The target was a group-specific protein from Bacillaceae.

Target sequence: MKFYVASSFKNIPMVRAVTESLRAAGHRLTYDWTQNERASTAKDLERIGQDEKRAILEADVVIVLLPGGKGTHVELGIALAWEKSIYLYSKVPLSLNDSTTFYHLPEIRHITGGLDEFLLLINNHYTYQEASYEQH

Starting antibody Fv, numbered sequentially along each chain: VH: EVKLLESGPGLVAPSESLSITCTISGFLLKKNNISWIRQPPGKGLEWLGVIATNGFASFNSLFKSRLSITRDNSKSQVFLEMDSLQTDDTAMYYCAKVVMMSSLDYWGQGTSVTVSS VL: EIVMTQSPKFMSTSIGDRVNITCKATQNVYKDITWYQQKPGQSPQALIFLASKRFTGVPARFTGSGSGTDFTLTINNVKSEDLADYFCLQGATVPMTFGSGTKLEIK

Folding the sequences together gives this model.
């Protein structure tokens, strides 16, 4: 499957760990924003924003690694509007003070706990060999 | 052809250990997660645990302290070990291939384990 | 851990009938439900995944519906070969949990 990872710049090590694990399982990252250099112009910001928007549209699955930033919540909104499969991950349960109303939408898959258990679940959901089924 | 085949001891004395081997053919074990399930006689299915491709295992909390799941990709084998068996651990034991959305598309034929005093 | 409760536990039906089997979850499992058929003396066979999608080779008379906490397997035009136990499985959260099971008998 194709995936996009939304998180804050504080979480780059976790983003790369998730990306590496999912690529090893045969999945494709639609955009690696962790490789971006610091934007120095409004035109650079526009180009990055267009690339991120396109990458979310292309993705089958959007993975949100909390804590996020302002850009993370914009990306969550785009993913919700395009009806993507969304996984919202945090190491610890979120308090109401750390939540927004959009986190509690029933279509968002909430995962709390260890990163290895989260990656196990994703790889159980999206295997290398897809299940055989008939289109209806 | 995808196949999974369970091989176990058949009969185990109470308080002793169980070891079951799941032998895989028709797919690459190193690319797949494998689950273990049991079914007591005349009863429903109980999920025991799963082992990921990287060797990380997760277990049903009811059995967590008693269970170990390991894999040997070079032999296409997955191993279930359970300690401190009681008579209510008598069941058919299955291994199954994990597929999309945690579905179990292929199951072994099962191996019967009787815990008898 | 998520508890899956099936209804009914037992059902006796006639060939040609329509049968509904339900699963209820104690919390949101989205659409992450798989249905299994277990014929007497056999291992389980997968029928439906993602609440409503049939596995290859499963007859069209088997349909699934639902999301969130309430799910239904429907068997239209029941046939003699449908004599089996039926189980749901939630795959939304590890540990995965099976429903309590439904035994279908044919009159």
């Amino acid at each position: 499957m194709k995936f996009y990872v939304a998180s804050s710049f504080k979480n780059i090590p976790m983003v790369r760990a998730v990306t590496e694990s999912l690529r090893a399982a045969g999945h494709r990252l639609t955009y690696d924003w962790t490789q971006n250099e610091r934007a120095s112009t409004a035109k650079d910001l526009e180009r990055i924003g267009q690339d991120e928007k396109r990458a979310i549209l292309e993705a089958d699955v959007v993975i949100v690694l909390l804590p996020g930033g302002k850009g993370t919540h914009v990306e969550l909104g785009i993913a919700l509007a395009w009806e993507k499969s969304i996984y919202l991950y945090s190491k610890v349960p979120l308090s109401l003070n750390d939540s927004t109303t959009f986190y509690h939408l029933p279509e968002i898959r909430h995962i709390t706990g260890g990163l290895d258990e989260f990656l196990l679940l994703i790889n159980n959901h999206y295997t290398y060999q897809e299940a055989s089924y008939e289109q209806h | 052809e995808v196949k999974l085949l369970e091989s176990g001891p058949g009969l185990v004395a109470p308080s002793e250990s169980l070891s079951i081997t799941c032998t895989i053919s028709g797919f690459l074990l190193k690319k797949n997660n494998i689950s273990w399930i049991r079914q007591p006689p005349g009863k429903g299915l109980e999920w025991l645990g799963v082992i990921a491709t990287n060797g990380f295992a997760s277990f049903n909390s009811l059995f967590k302290s008693r269970l170990s799941i390991t894999r040997d990709n070079s032999k296409s084998q997955v191993f279930l070990e359970m300690d401190s068996l009681q008579t209510d651990d008598t069941a058919m034991y299955y291994c199954a291939k994990v597929v999309m959305m945690s579905s179990l598309d292929y199951w072994g034929q099962g191996t019967s384990v009787t815990v008898s005093s | 851990e998520i508890v899956m409760t099936q209804s009914p536990k037992f059902m006796s039906t006639s060939i040609g009938d329509r049968v509904n089997i339900t699963c209820k979850a104690t919390q949101n499992v989205y659409k992450d439900i798989t249905w299994y058929q277990q014929k007497p003396g056999q291992s389980p066979q997968a029928l439906i995944f993602l609440a409503s999608k049939r596995f290859t080779g499963v007859p069209a008379r088997f349909t699934g519906s639902g999301s969130g906490t309430d799910f239904t397997l429907t068997i239209n035009n029941v046939k003699s070969e449908d004599l089996a136990d039926y189980f749901c499985l939630q795959g939304a959260t590890v540990p995965m949990t099976f429903g309590s099971g439904t035994k279908l008998e044919i009159k």

All structures and binding outcomes described here were predicted by computer, not measured.

## Round 1: Heavy-chain Ser58 and Val98

Carrying heavy-chain Ser58→His and Val98→Leu, the binder was predicted to be greatly impaired relative to the starting design, the first baseline. Ser58 in CDR-H2 had grazed target Glu117 and Leu120, while Val98 in CDR-H3 had rested against target Asn124. The variant could not be placed reliably on the target, and both substitutions were discarded.

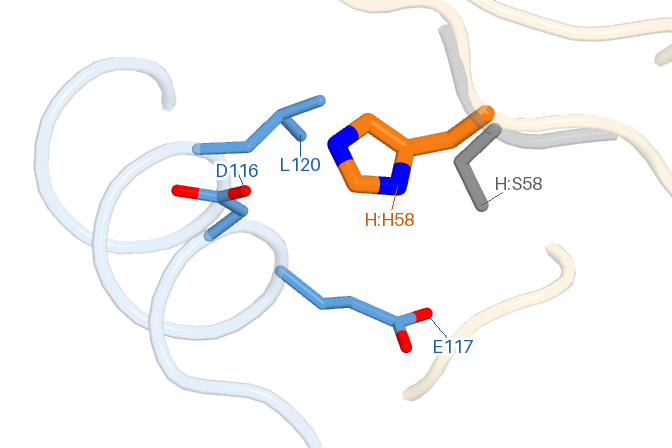
Heavy-chain Ser58→His is overlaid on the baseline pose near target Asp116, Glu117 and Leu120, with the old side chain gray, the new one orange and target residues blue. Dashes in these pictures mark polar contacts in a single prediction; a bond that most other predictions lack is treated as absent in the text.

## Round 2: Light-chain Arg54 and Gly91

Judged against the baseline, light-chain Arg54→Phe with Gly91→Arg conferred much weaker predicted binding. Arg54 in CDR-L2 had scarcely reached target Tyr133, whereas the backbone of Gly91 in CDR-L3 had hydrogen-bonded to target His125. No dependable pose emerged. Arginine may have crowded this close approach, although its effect was not isolated.

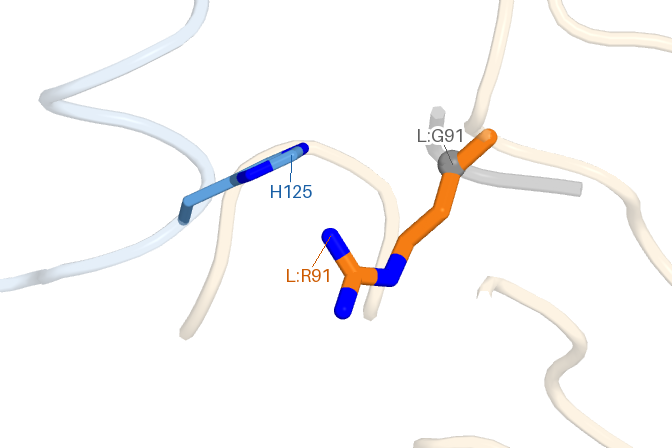
Light-chain Gly91→Arg is overlaid on the baseline pose beside target His125.

## Round 3: Heavy-chain Ser58

Here heavy-chain Ser58→His was examined alone, and predicted binding was sharply diminished. The light contacts with target Glu117 and Leu120 gave way to an uncertain pose, suggesting too little room for a ring beside this helix. Histidine alone could therefore account for the loss in round 1.

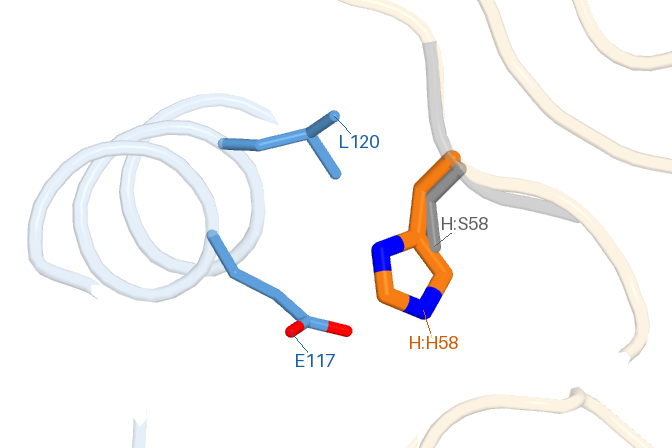
Heavy-chain Ser58→His is superimposed on the baseline pose with target Glu117 and Leu120.

## Round 4: Light-chain Ala92 and Thr93

The light-chain Ala92→Pro, Thr93→Ser variant was expected to bind far less avidly than the baseline. Both CDR-L3 residues had brushed target Leu121, and Ala92 also target Ile111 and His125. New contacts could not be assigned. Proline may have distorted the loop, but the loss of threonine's methyl group could also have mattered.

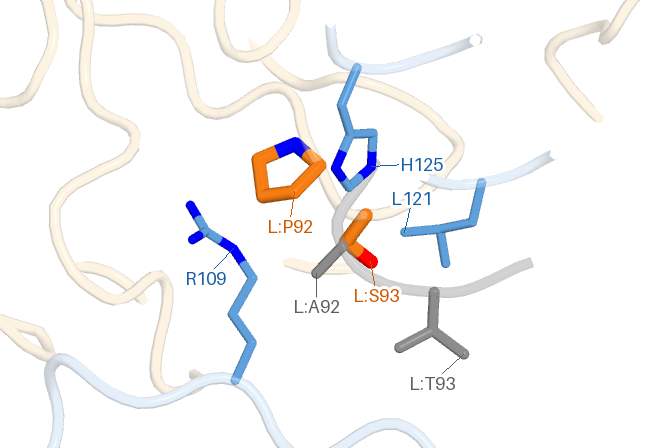
Light-chain Ala92→Pro and Thr93→Ser are shown with target Arg109, Leu121 and His125.

## Round 5: Light-chain Met96

With light-chain Met96→Leu, the binder was severely impaired in modelled binding relative to the baseline. This CDR-L3 methionine had only skimmed target Asn124, yet the variant had no reliable pose. So slight a contact did not explain the loss.

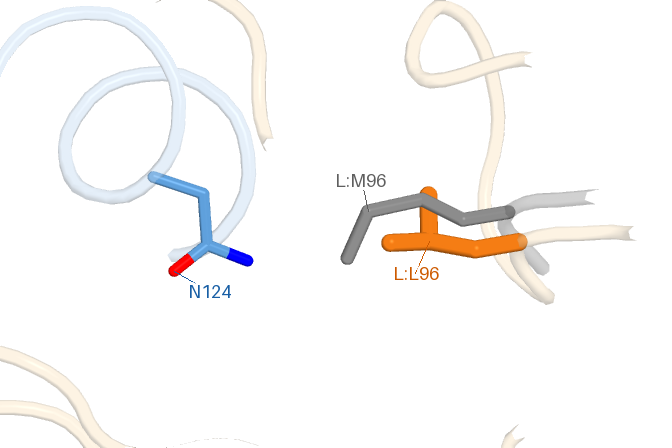
Light-chain Met96→Leu is shown beside target Asn124.

## Round 6: Heavy-chain Lys31

Compared with the baseline, heavy-chain Lys31→Tyr conferred greatly diminished predicted binding. The CDR-H1 lysine had lain against target Tyr128. Although two tyrosines can stack, no credible complex resulted, perhaps because the site suited a flexible, charged side chain better than a rigid ring.

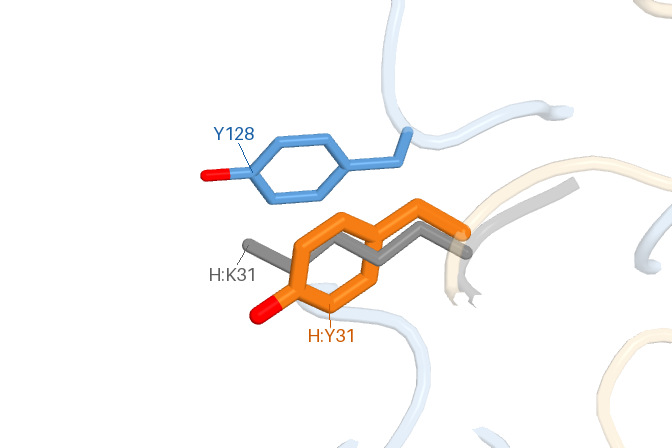
Heavy-chain Lys31→Tyr is overlaid on the baseline pose near target Tyr128.

## Round 7: Heavy-chain Ala52

When heavy-chain Ala52→Lys was examined, computed binding fell far below the baseline. Ala52 in CDR-H2 had packed against target Leu120, and the variant's placement was uncertain. A long, charged side chain was probably a poor match for this close hydrophobic contact.

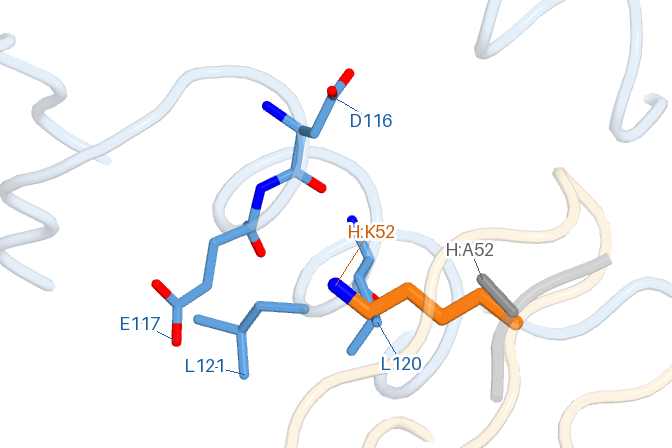
Heavy-chain Ala52→Lys is superimposed on the baseline pose with target Asp116, Glu117, Leu120 and Leu121.

## Round 8: Heavy-chain Met101 and light-chain Tyr30

The variant combining heavy-chain Met101→Pro and light-chain Tyr30→Phe was predicted to bind much less avidly than the baseline. Met101 in CDR-H3 had packed against target His125 and Tyr126 and shared a backbone hydrogen bond with His125. Tyr30 in CDR-L1 had contacted target Ile108 and Arg109 and hydrogen-bonded to the backbone of target His110. Proline lacks an amide hydrogen and phenylalanine a hydroxyl, so either could have removed a bond, but no trustworthy pose was available to check.

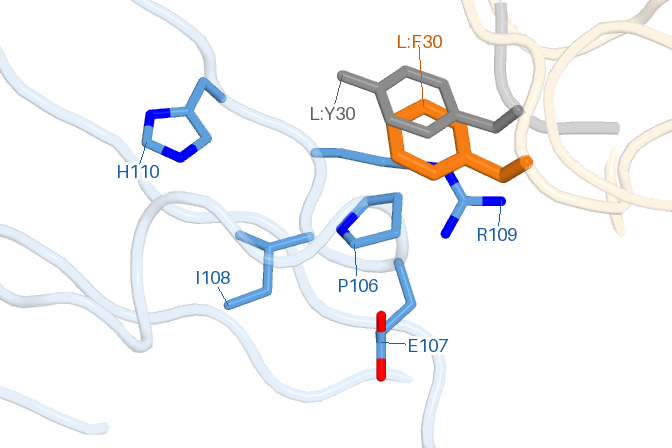
Light-chain Tyr30→Phe is shown with target Pro106 through His110.

## Round 9: Light-chain Ala92

Carrying light-chain Ala92→Thr, the binder was improved in predicted binding and became the new baseline. Where alanine had made only glancing contacts, Thr92 hydrogen-bonded through its backbone to target His125. Its branched side chain may therefore have helped by shaping the loop. Light-chain Tyr30 also changed partners on the target, trading Ile108 packing and the His110 backbone bond for Glu107 packing and a bond to the Pro106 backbone.

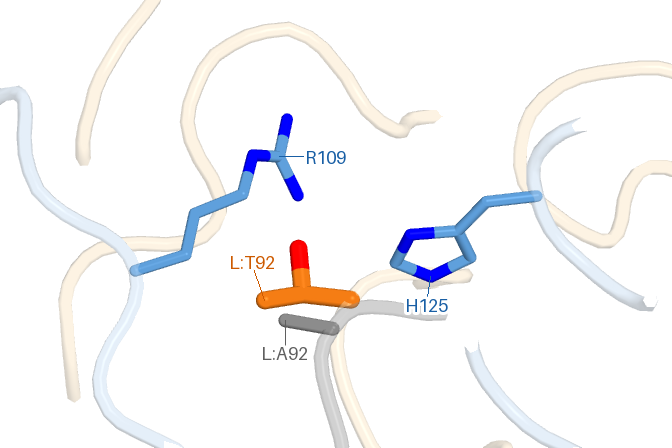
Light-chain Ala92→Thr is shown with target Arg109 and His125.

## Round 10: Heavy-chain Lys31

Judged against the new baseline, heavy-chain Lys31→Tyr conferred far poorer predicted binding. Lys31 had only a marginal contact with target Tyr128 in this background, yet tyrosine again left the pose unresolved. That contact alone did not explain the sensitivity.

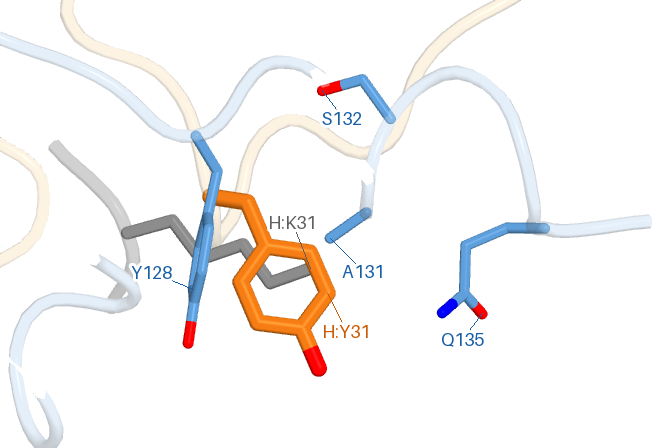
Heavy-chain Lys31→Tyr is shown with target Tyr128, Ala131, Ser132 and Gln135.

## Round 11: Heavy-chain Val98 and Leu104

Here heavy-chain Val98→Leu and Leu104→Asp were examined together. Predicted binding was enhanced, and both CDR-H3 substitutions joined the baseline. Their own contacts were slight: Leu98 touched target Asn124 less than valine had, and Asp104 just reached target Thr127, where leucine had made no lasting contact.

The pose shifted, however. Heavy-chain Lys31 now packed against target Ala25 and Gly26, and heavy-chain Asn32 hydrogen-bonded to target Thr127. Hydrogen bonds were lost from heavy-chain Ser102 to target Asn124 and from light-chain Asn28 and Tyr30 to target Pro106. The gain plausibly came from this repositioning, and neither substitution could be credited alone.

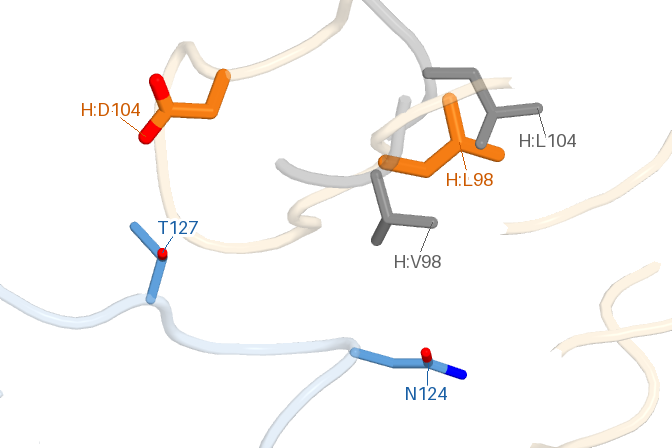
Heavy-chain Val98→Leu and Leu104→Asp are shown with target Asn124 and Thr127.

## Round 12: Heavy-chain Val99

The heavy-chain Val99→Tyr variant was expected to bind far less avidly than the updated baseline. This CDR-H3 valine had sat against target Tyr126 and Thr127, while tyrosine spread across target Asn123 through Thr127. Heavy-chain Asp104 gained a hydrogen bond to Thr127, but heavy-chain Asn32 lost its own, and heavy-chain Lys31 left target Gly26. The broader packing apparently came at the expense of neighboring interactions.

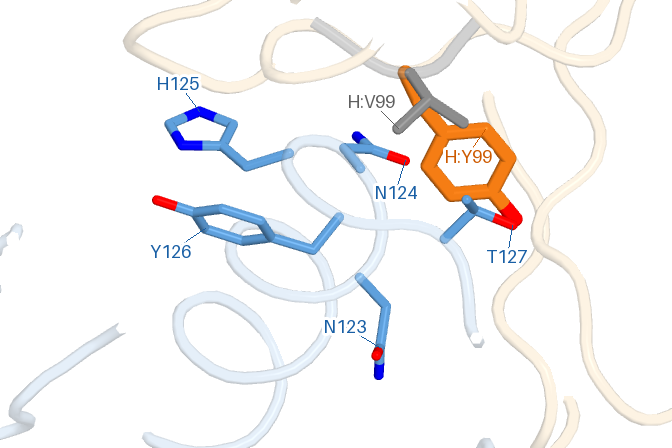
Heavy-chain Val99→Tyr is shown with target Asn123 through Thr127.

## Round 13: Heavy-chain Leu28 and light-chain Tyr30

Bearing heavy-chain Leu28→Phe and light-chain Tyr30→Ser, the binder was greatly impaired in computed binding relative to the baseline. In CDR-H1, Leu28 had contacted target Tyr128, whereas phenylalanine met target Tyr133. Tyr30 had packed against target Ile108 and Arg109 and hydrogen-bonded to the Ile108 backbone, but the short serine hardly reached Arg109. Heavy-chain Lys31 also lost target Gly26. Either substitution could have been responsible.

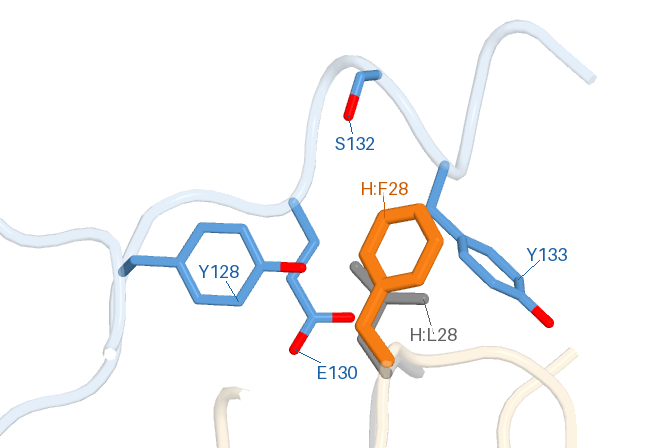
Heavy-chain Leu28→Phe is shown with target Tyr128, Glu130, Ser132 and Tyr133.

## Round 14: Heavy-chain Asp105

Set against the baseline, heavy-chain Asp105→Asn conferred essentially no change in predicted binding and was not kept. Neither side chain engaged the target consistently, so the charge at this CDR-H3 position appeared to matter little.

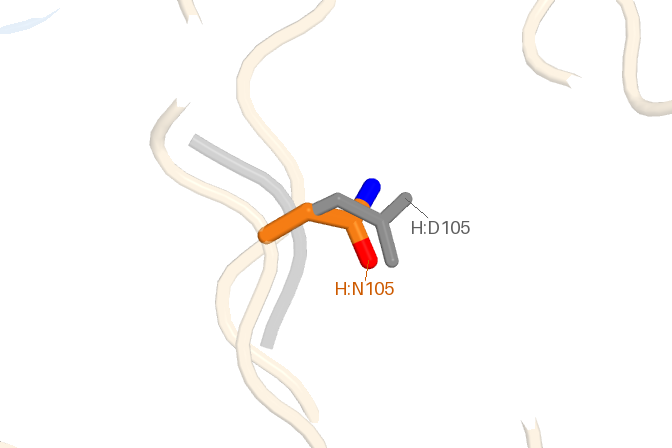
Heavy-chain Asp105→Asn is shown with no target residue near enough to draw.

## Round 15: Heavy-chain Val99 and light-chain Gly91

Heavy-chain Val99→Lys was examined with light-chain Gly91→Tyr, and predicted binding was greatly diminished. Lys99 hydrogen-bonded to target Thr127 but gave up valine's packing against target Tyr126. Tyr91 kept the backbone bond to target His125 and added packing there. Heavy-chain Lys31 gained a bond to the backbone of target Ala24 but lost target Gly26, and heavy-chain Asn32 lost its bond to Thr127. These losses echoed round 12, implicating position 99 without clearing Tyr91.

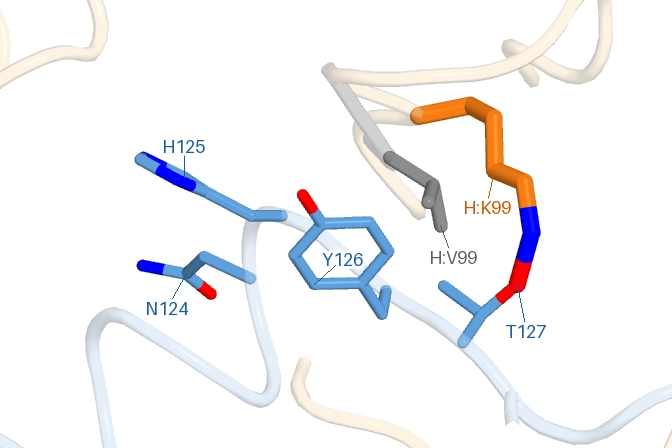
Heavy-chain Val99→Lys is shown with target Asn124 through Thr127.

## Round 16: Heavy-chain Leu28 and Ala52

The heavy-chain Leu28→Phe, Ala52→Val variant was predicted to bind much less avidly than the baseline. Phe28 lost leucine's contact with target Tyr128 and found no stable replacement, while Val52 kept target Leu120 and added target Asn123. Among other changes, heavy-chain Asn33 moved its hydrogen bond from the backbone of Leu120 to that of Asn123, and heavy-chain Lys31 left target Ala25 and Gly26 for a backbone bond to target Thr127. Added bulk at either site may have displaced CDR-H1.

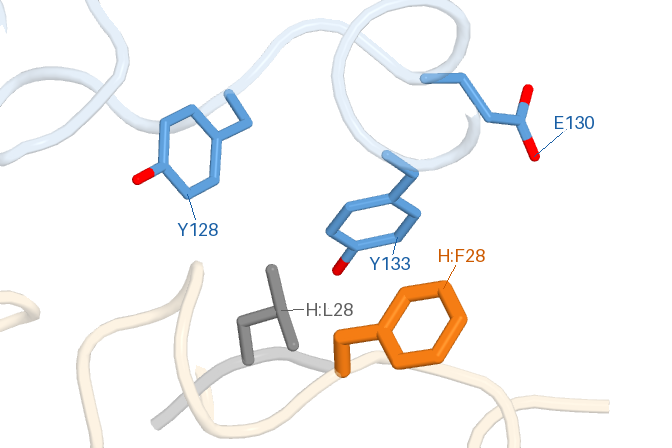
Heavy-chain Leu28→Phe is shown with target Tyr128, Glu130 and Tyr133.

## The resulting design

The best design was that of round 11, combining light-chain Ala92→Thr with heavy-chain Val98→Leu and Leu104→Asp. It had a confidently modelled interface and was predicted to bind far better than the starting Fv.

Final sequence: VH: EVKLLESGPGLVAPSESLSITCTISGFLLKKNNISWIRQPPGKGLEWLGVIATNGFASFNSLFKSRLSITRDNSKSQVFLEMDSLQTDDTAMYYCAKLVMMSSDDYWGQGTSVTVSS VL: EIVMTQSPKFMSTSIGDRVNITCKATQNVYKDITWYQQKPGQSPQALIFLASKRFTGVPARFTGSGSGTDFTLTINNVKSEDLADYFCLQGTTVPMTFGSGTKLEIK

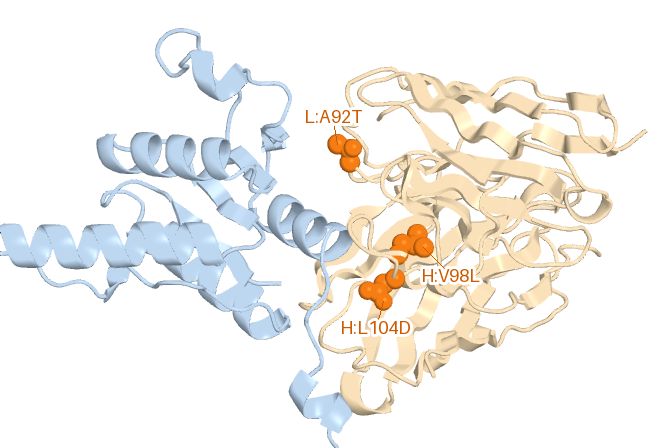
The final complex is shown with the target pale blue, the binder pale orange and the substituted side chains as orange spheres.

The predictions favored a hydrophobic patch around target Leu120, supplied by heavy-chain Val50, Ala52 and Phe56 and light-chain Val94. Target Asn124 and His125 were held by backbone hydrogen bonds from heavy-chain Met100 and Met101 and light-chain Gly91, while the polar heavy-chain Asn33 and Asn32 bonded to target Asn124 and Thr127, respectively. On one flank, the aromatic light-chain Tyr30 and acidic light-chain Asp32 met target Arg109, the latter in a salt bridge. On the other, heavy-chain Leu28 and Lys31 lay against target Tyr128.

The preferred side chains were small at heavy-chain 52 and 58, compact and nonpolar at heavy-chain 99, threonine at light-chain 92, and leucine with aspartate at heavy-chain 98 and 104. The predictions argued against heavy-chain Tyr31, Lys52, His58 and Tyr99 and light-chain Leu96. Less certainly, because only paired substitutions were tested, they also argued against replacing heavy-chain Leu28 or Met101, or light-chain Tyr30 or Gly91. Overall, they favored preserving the fit of the loops over adding contacts with bulky side chains.